# Binder edits around an exposed phenylalanine of an acyl-CoA thioesterase

A phenylalanine on a target helix, lying between a pair of glycines and an open strand edge, formed the centre of this site on an acyl-CoA thioesterase from Micrococcaceae. All structures were generated by modelling, and the effects on binding were computed from them rather than measured.

Target sequence: MTESTQLAPEVLNSSTAASGSATQPRHRMLENDRASQALGIVVLQADPGHARISMVIREDMTNGFDIAHGGMLFALADTCFAMACNHPYLDEGTITVASGVDINFLKPALLGETVTAEATEVASTGRSGVYDVKITRGDDLLGVFRGRSRTIASPGKK

Starting minibinder, 75 residues: DDYYELVGYSYIAKYEKKGGNIYATIDLNLYYYNEKKGRYFKYSIKANFIFDDDDDDDFLIYLKDFIKFLIALFS

Predicted structure:
Amino acid sequence: MTESTQLAPEVLNSSTAASGSATQPRHRMLENDRASQALGIVVLQADPGHARISMVIREDMTNGFDIAHGGMLFALADTCFAMACNHPYLDEGTITVASGVDINFLKPALLGETVTAEATEVASTGRSGVYDVKITRGDDLLGVFRGRSRTIASPGKK
Amino acid sequence: DDYYELVGYSYIAKYEKKGGNIYATIDLNLYYYNEKKGRYFKYSIKANFIFDDDDDDDFLIYLKDFIKFLIALFS
């Protein structure tokens, strides 16, 4: 946790700068998240209110017809939602958690496909927020996820 | 400590066959309790699915697996 634009030095240190995400973005919510590591989640973008991640559908994620289990797509979208809700590197004395989710599965994801989730803050008022997550395979929309969030004090405070 | 712990869940699963498709909905509620604050919290998940009617028996297995996975994920 840095007090300055220390992450900017990696970007400003010309050895890591790129128009895309050449420097792999980091997010503190994922550092100790064994579930996201087990899923093989790759972080493509990590900003306040906006996150983009991907994973490749492996055989152990599919049923007997090479279709990814819906829970795997849910886990991807839920992780992306959490990343968008919480600052990637600053400890703000609060944590934003989910209060409810609606998800619509439109098309299956198949073995070997790369699936991307992109979360965007739609609105916030007070301690409540609404985020949309699109689950895609290339340009093809596989599902949509709307998360409702609530910001609370970090654990250990009254 | 000061944290919410999963203490229960409930769900309703429904489906309808229409126009060569199967439209299914799962409404899952997870109930958490924070002993230090004396408060309950409900986390609601609504999941909607569209299956091809040709997948009659397989869609039920898919839904059951989805529920089990979510409960495990949040336990």

The binder's third strand paired with the target strand running from Ser99 to Phe105. Its helix laid Tyr62, Phe66 and Phe69 over target Gly70 and Gly71, while binder Ile45, Phe66, Leu70 and Phe74 surrounded the central phenylalanine, target Phe74. Each variant was made from and compared with the reference, the best design up to that point.

## 1. Asn48Val and Phe69Tyr

Asn48Val with Phe69Tyr was predicted to bind more weakly than the starting design. On the binder strand, Val48 kept the backbone hydrogen bonds to target Ile103 and Phe105 but lacked the amide that had bonded to Asn104, a plausible cost. On the helix, Tyr69 still covered target Gly71 and Met72.

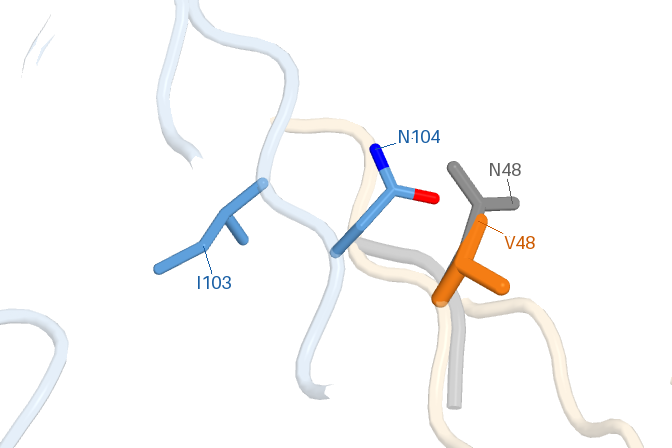
Asn48Val beside target Ile103 and Asn104, with the old side chain gray, the new one orange and target residues blue. Each close-up shows one of several predicted models, with close polar atoms joined by dashes; the text counts only contacts that most of the models share.

## 2. Ile45Ser and Asn48Ser

The strand edits Ile45Ser and Asn48Ser were expected to reduce affinity sharply. No reliable complex emerged. Small, polar serines probably replaced neither the hydrophobic contact of Ile45 with target Phe74 nor the reach of Asn48 to target Asn104.

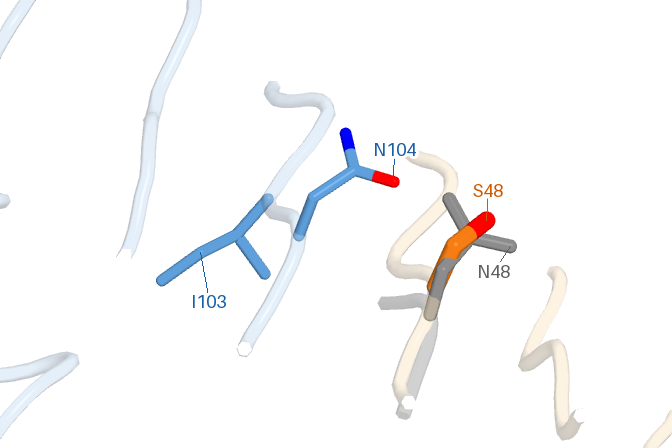
Asn48Ser overlaid on the reference pose, near target Ile103 and Asn104.

## 3. Ser44Ile and Tyr62Ser

Combining Ser44Ile with Tyr62Ser gave a far poorer predicted binder, whose placement was uncertain. Ser44 had bonded to the target through its backbone, as isoleucine also could. Tyr62 had rested on target His69 and Gly70 and hydrogen-bonded to the Gly70 backbone, so its shortening seemed the likelier cause.

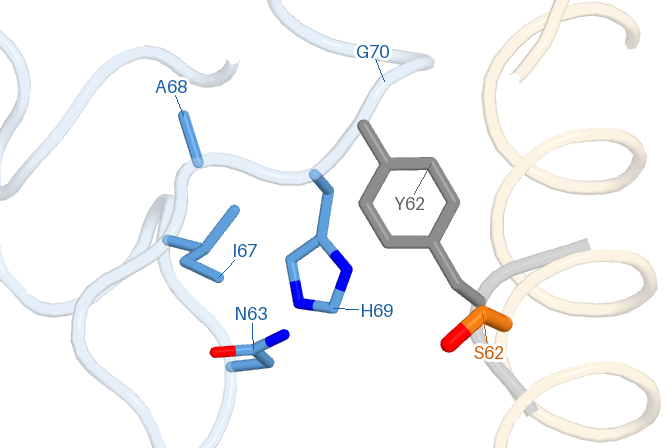
Tyr62Ser overlaid on the reference pose, near target Ala68, His69 and Gly70.

## 4. Ile45Tyr and Tyr62Asn

Ile45Tyr and Tyr62Asn together were predicted to be strongly deleterious. The binder could not be placed with confidence. Tyrosine may have crowded target Phe74, while asparagine was probably too short to reach target Gly70.

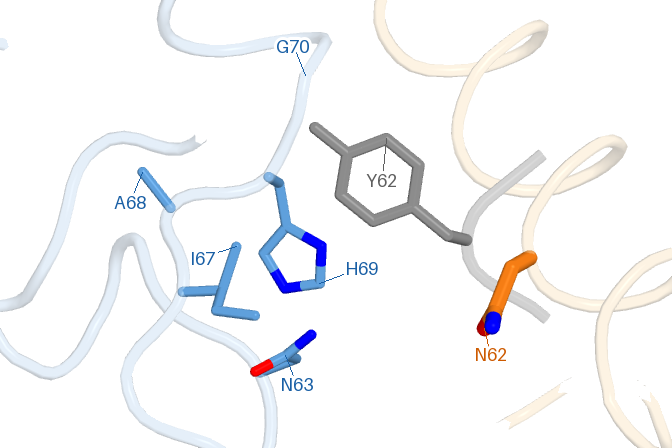
Tyr62Asn superposed on the reference pose, facing target Ala68, His69 and Gly70.

## 5. Tyr11Trp and Ser44Pro

With Tyr11Trp and Ser44Pro, the design was predicted to bind more tightly and became the reference. Proline, which has no backbone NH, gave up the hydrogen bond to target Ser99 but kept that to Val101 and set its ring against Gly100. The binder shifted, and its Ile50 gained a backbone bond to target Phe105. Position 11, on the first strand, made no lasting target contact, suggesting that proline mattered more, although neither edit was tested alone.

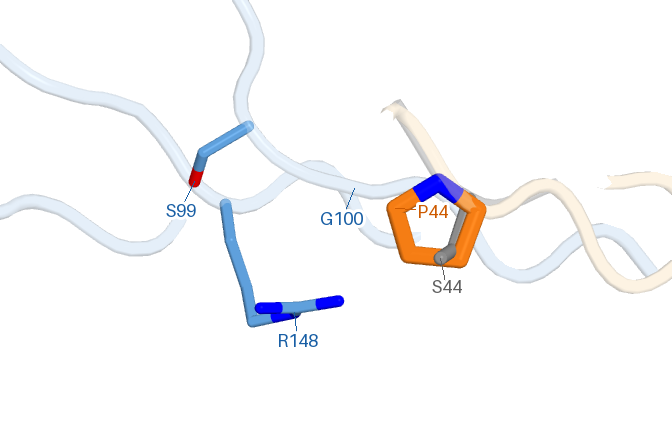
Ser44Pro with target Ser99, Gly100 and Arg148.

## 6. Ile45Met and Lys46Tyr

Ile45Met plus Lys46Tyr was expected to hurt considerably. Met45 touched target Phe74 and Val101, and Tyr46 retained the strand pairing and contact with target Asp102. However, the binder moved and its Leu73 left target Phe74. Removing a positive charge beside the aspartate may also have contributed.

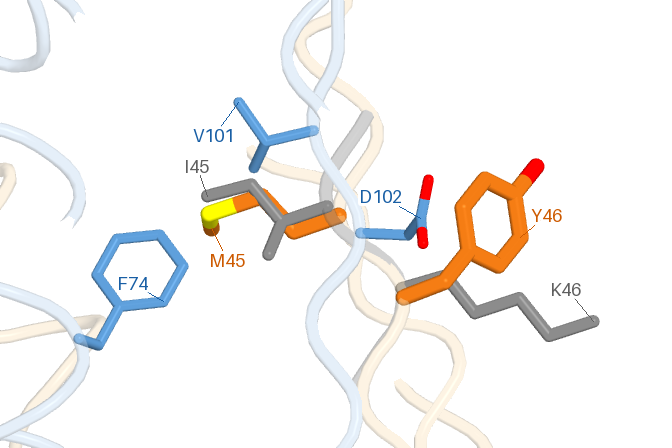
Lys46Tyr and Ile45Met with target Phe74, Val101 and Asp102.

## 7. Asp1Gln and Asp58Tyr

Asp1Gln and Asp58Tyr were predicted to be neutral together and were not kept. Tyr58 on the binder helix leaned on target Phe65, which aspartate had only grazed in the reference, but binder Ile50 lost its bond to target Phe105, perhaps cancelling the gain. Position 1 had no stable contact.

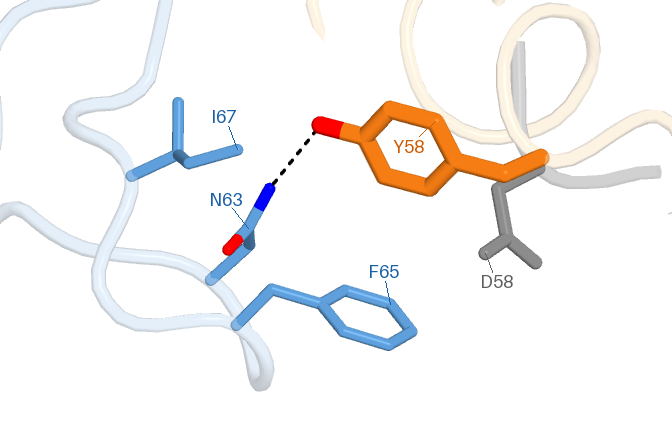
Asp58Tyr near target Asn63, Phe65 and Ile67, with the old binder overlaid on the new pose.

## 8. Lys36Phe and Ala47His

The variant carrying Lys36Phe and Ala47His was a much poorer predicted binder, with no dependable pose. Loop residue Lys36 had not engaged the target, whereas Ala47 lay just within reach of target Ile103 and Phe105, where histidine may not have fitted.

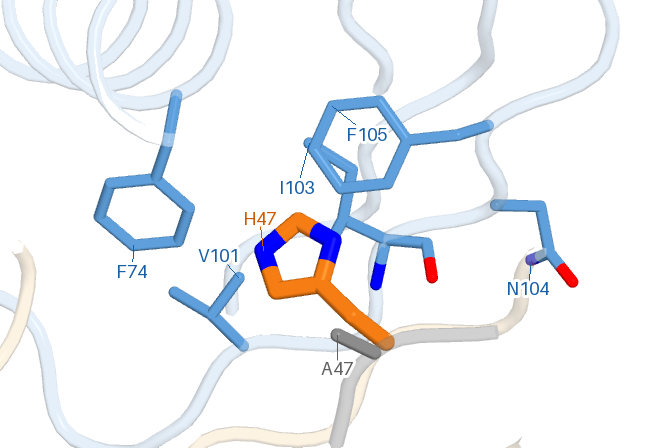
Ala47His overlaid on the reference pose, among target Phe74, Ile103 and Phe105.

## 9. Ile12Glu and Tyr43Met

Ile12Glu with Tyr43Met was expected to enhance affinity, and both edits entered the reference. Met43 lay along target Ala98, Ser99 and Gly100 without tyrosine's contact to Val101, and position 12 stayed outside the interface. A flexible side chain may have suited this stretch of small residues, but the contacts alone did not explain the gain.

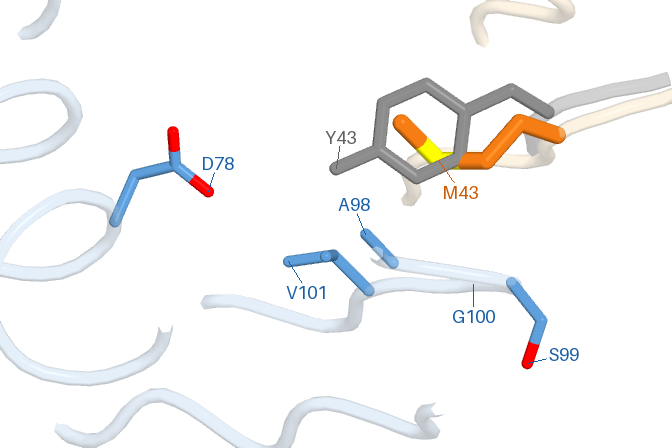
Tyr43Met with target Ala98, Ser99, Gly100 and Val101.

## 10. Asn48Ile and Phe69Val

After Asn48Ile and Phe69Val, the design was predicted to bind far more weakly. Ile48 lost the hydrogen bond to target Asn104, though Val69 still met target Gly71 and Met72. Binder Tyr62 lost its bonds to the target backbone at Ala68 and Gly70, and Met43 left target Gly100. A new bond from binder Asp65 to target His69 apparently did not compensate.

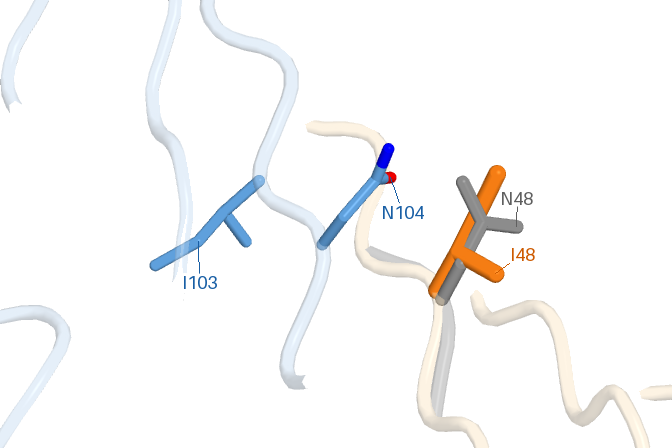
Asn48Ile beside target Ile103 and Asn104.

## 11. Tyr15Ala and Glu16Lys

Tyr15Ala and Glu16Lys left predicted affinity essentially unchanged, and the reference stood. Neither first-strand position engaged the target steadily, before or after.

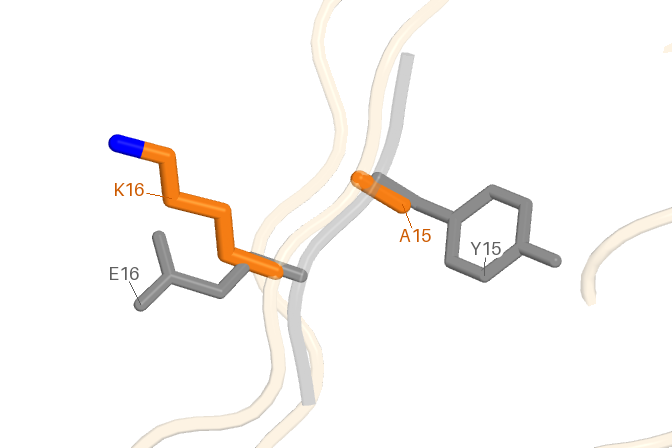
Tyr15Ala and Glu16Lys, with no target residue near enough to draw.

## 12. Met43Leu and Phe49Trp

Pairing Met43Leu with Phe49Trp was predicted to be highly deleterious. Leu43 kept target Ala98 and Ser99 but lost Gly100, Trp49 remained against target Phe105, and the binder shifted. Either leucine's branching or tryptophan's bulk could have unsettled the strand.

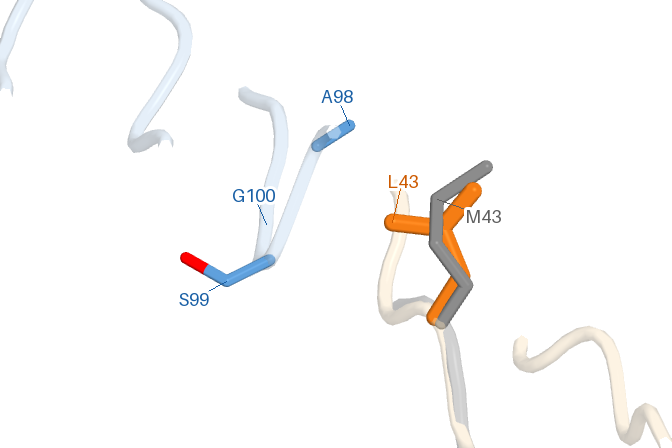
Met43Leu near target Ala98, Ser99 and Gly100, with the old binder overlaid on the new pose.

## 13. Tyr4Phe and Glu16Lys

Tyr4Phe with Glu16Lys was expected neither to help nor to hurt, and was not retained. In a shifted pose, binder loop residue Phe4 reached target Ile152 while Lys46 parted from target Asp102, possibly an even exchange. Lys16 made no persistent contact.

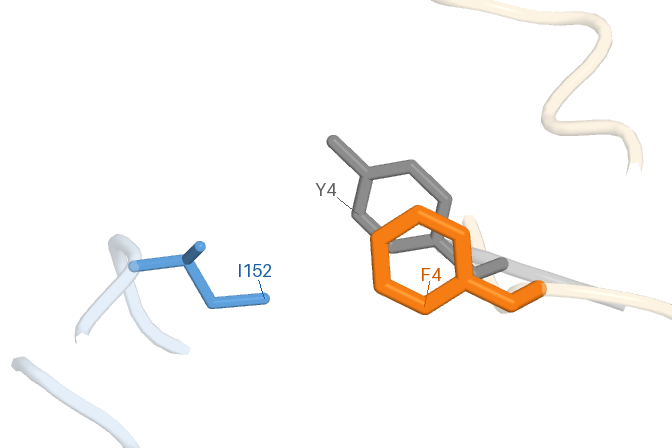
Tyr4Phe beside target Ile152.

## 14. Ile45His and Asn48Leu

Ile45His and Asn48Leu were expected to reduce affinity greatly, and no trustworthy complex was obtained. The edits put a polar ring where isoleucine had met target Phe74 and Val101, and a hydrocarbon where asparagine had bonded to target Asn104. Both were plausible mismatches.

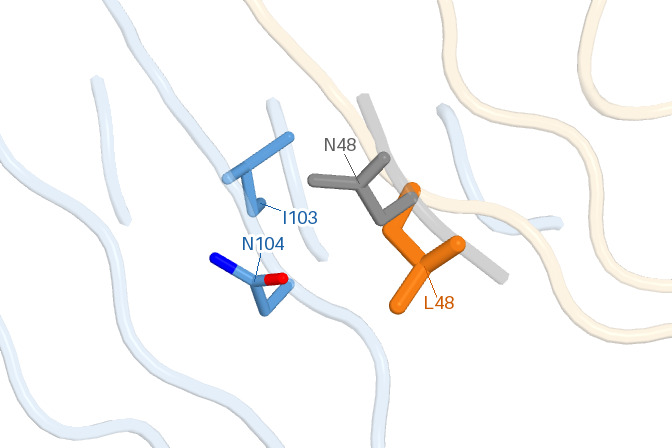
Asn48Leu superposed on the reference pose, near target Ile103 and Asn104.

## 15. Tyr3Asn and Tyr62Asn

Tyr3Asn with Tyr62Asn produced a far poorer predicted binder whose position was unresolved. Loop residue Tyr3 had made no steady contact. Tyr62 had covered target His69 and Gly70 and bonded to the Ala68 and Gly70 backbone, making its removal the more probable cause.

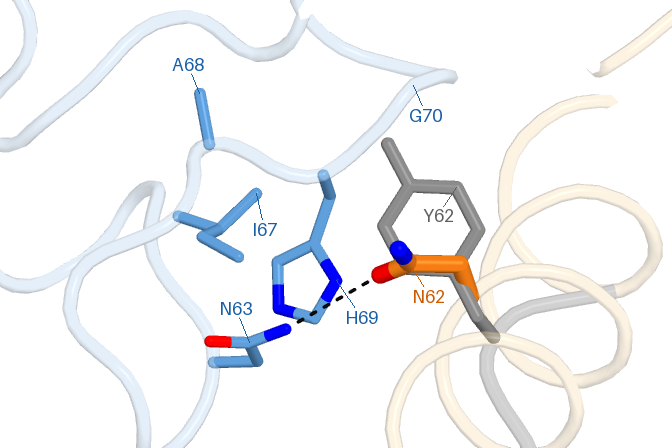
Tyr62Asn with target Ala68, His69 and Gly70.

## 16. Asp65Ser and Phe69Pro

The helix edits Asp65Ser and Phe69Pro were expected to hurt badly. Position 65 still only brushed target His69, while Pro69 lost target Gly71 and scarcely reached Met72. Binder Tyr62 lost its bond to target Ala68 and its packing against Gly70, and binder Leu73 left target Phe74, consistent with proline distorting the helix.

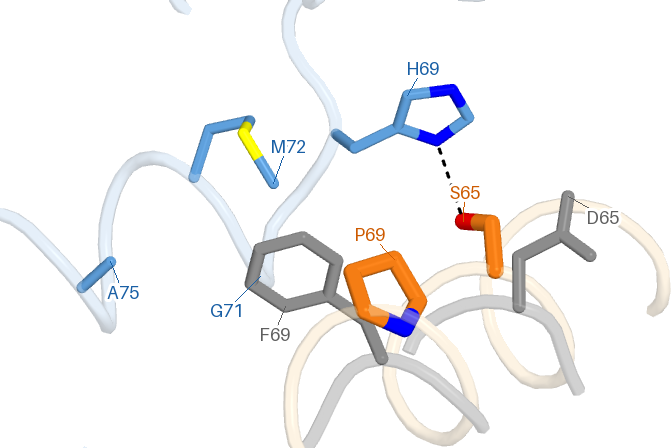
Phe69Pro and Asp65Ser with target His69, Gly71, Met72 and Ala75.

## 17. Asp2Val and Pro44Tyr

The design bearing Asp2Val and Pro44Tyr was predicted to bind more weakly. Val2 settled against target Pro155, Tyr44 restored the backbone bond to target Ser99, and Asn48 gained a bond to target Asp102. However, binder Met43 withdrew from target Ser99 and Gly100, and Tyr62 lost its bond to target Ala68, losses that may have outweighed the gains.

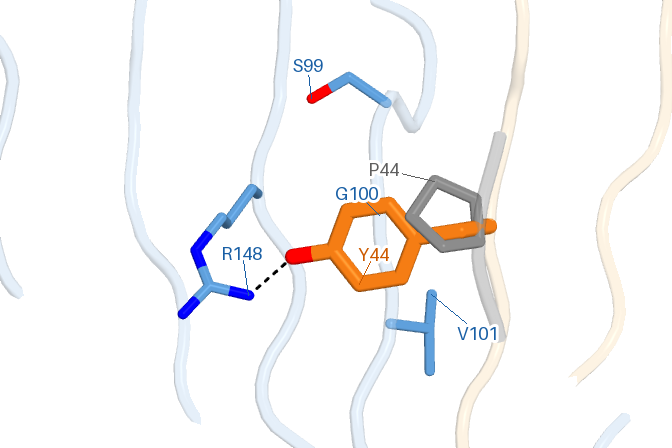
Pro44Tyr with target Ser99, Gly100, Val101 and Arg148.

## 18. Met43Gln and Leu70Val

Met43Gln together with Leu70Val was predicted to be deleterious. Polar Gln43 only skimmed target Ala98 and Gly100, whereas Val70 on the helix still contacted target Phe74. Looser packing along the strand was the more visible explanation, though the smaller valine could have contributed.

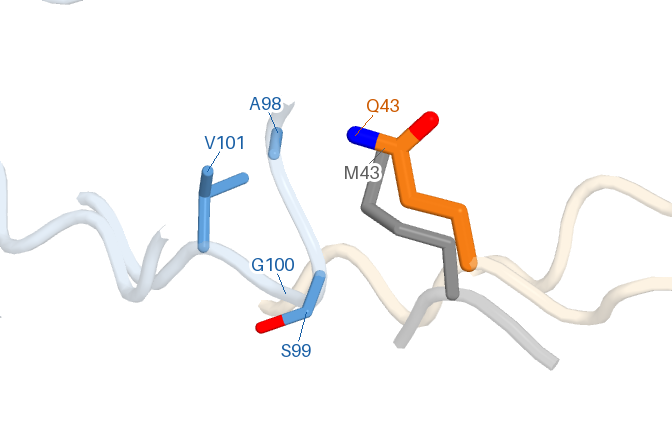
Met43Gln with target Ala98, Ser99, Gly100 and Val101.

## 19. Asn48Tyr and Phe66Leu

Asn48Tyr and Phe66Leu were expected to reduce affinity severely, and the bound arrangement was uncertain. The pair removed both the amide that bonded to target Asn104 and the ring that spanned target Gly70, Gly71, Phe74 and Phe105. Either loss could have been responsible.

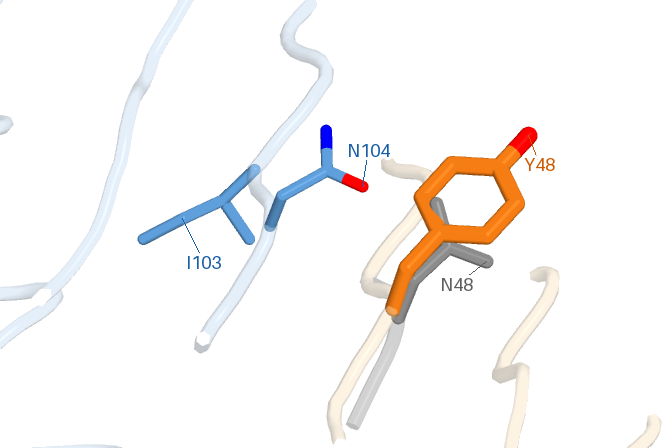
Asn48Tyr overlaid on the reference pose, near target Ile103 and Asn104.

## The final design and the target's preferences

Variant 9 was the best predicted binder, differing from the start by Tyr11Trp, Ile12Glu, Tyr43Met and Ser44Pro.

Final sequence: DDYYELVGYSWEAKYEKKGGNIYATIDLNLYYYNEKKGRYFKMPIKANFIFDDDDDDDFLIYLKDFIKFLIALFS

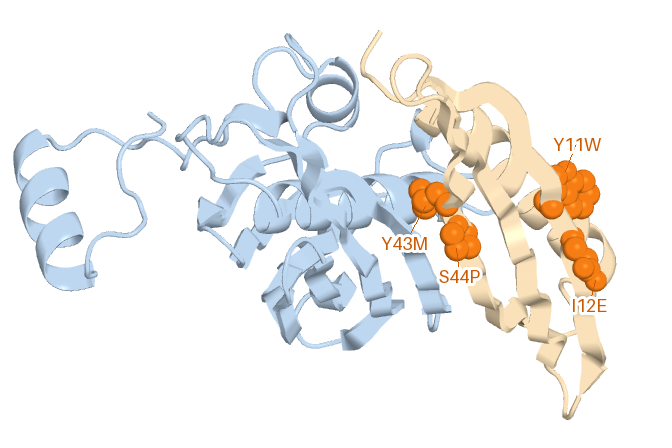
The final complex, with the target pale blue, the binder pale orange and side chains changed from the start shown as orange spheres.

Because edits came in pairs, preferences at single positions remained inferences. The predictions favored a binder strand paired with target Val101, Ile103 and Phe105, preceded by flexible, nonpolar Met43 and compact Pro44 against target Gly100. Along that strand they favored aliphatic Ile45 on target Phe74, positive Lys46 beside target Asp102, a small residue at 47, the Asn48 amide at target Asn104, and Phe49 on target Phe105.

On the binder helix, they favored aromatic rings over the target's glycines, where the absence of side chains left the backbone accessible: Tyr62 with its hydrogen-bonding hydroxyl, Phe66 and Phe69. Binder Leu70, Leu73 and Phe74 completed the hydrophobic cover of target Phe74.

The predictions argued against shortening binder Tyr62, replacing Ile45 or Asn48, enlarging Ala47, or putting proline in the helix. New peripheral contacts brought no predicted benefit when existing ones were lost in exchange.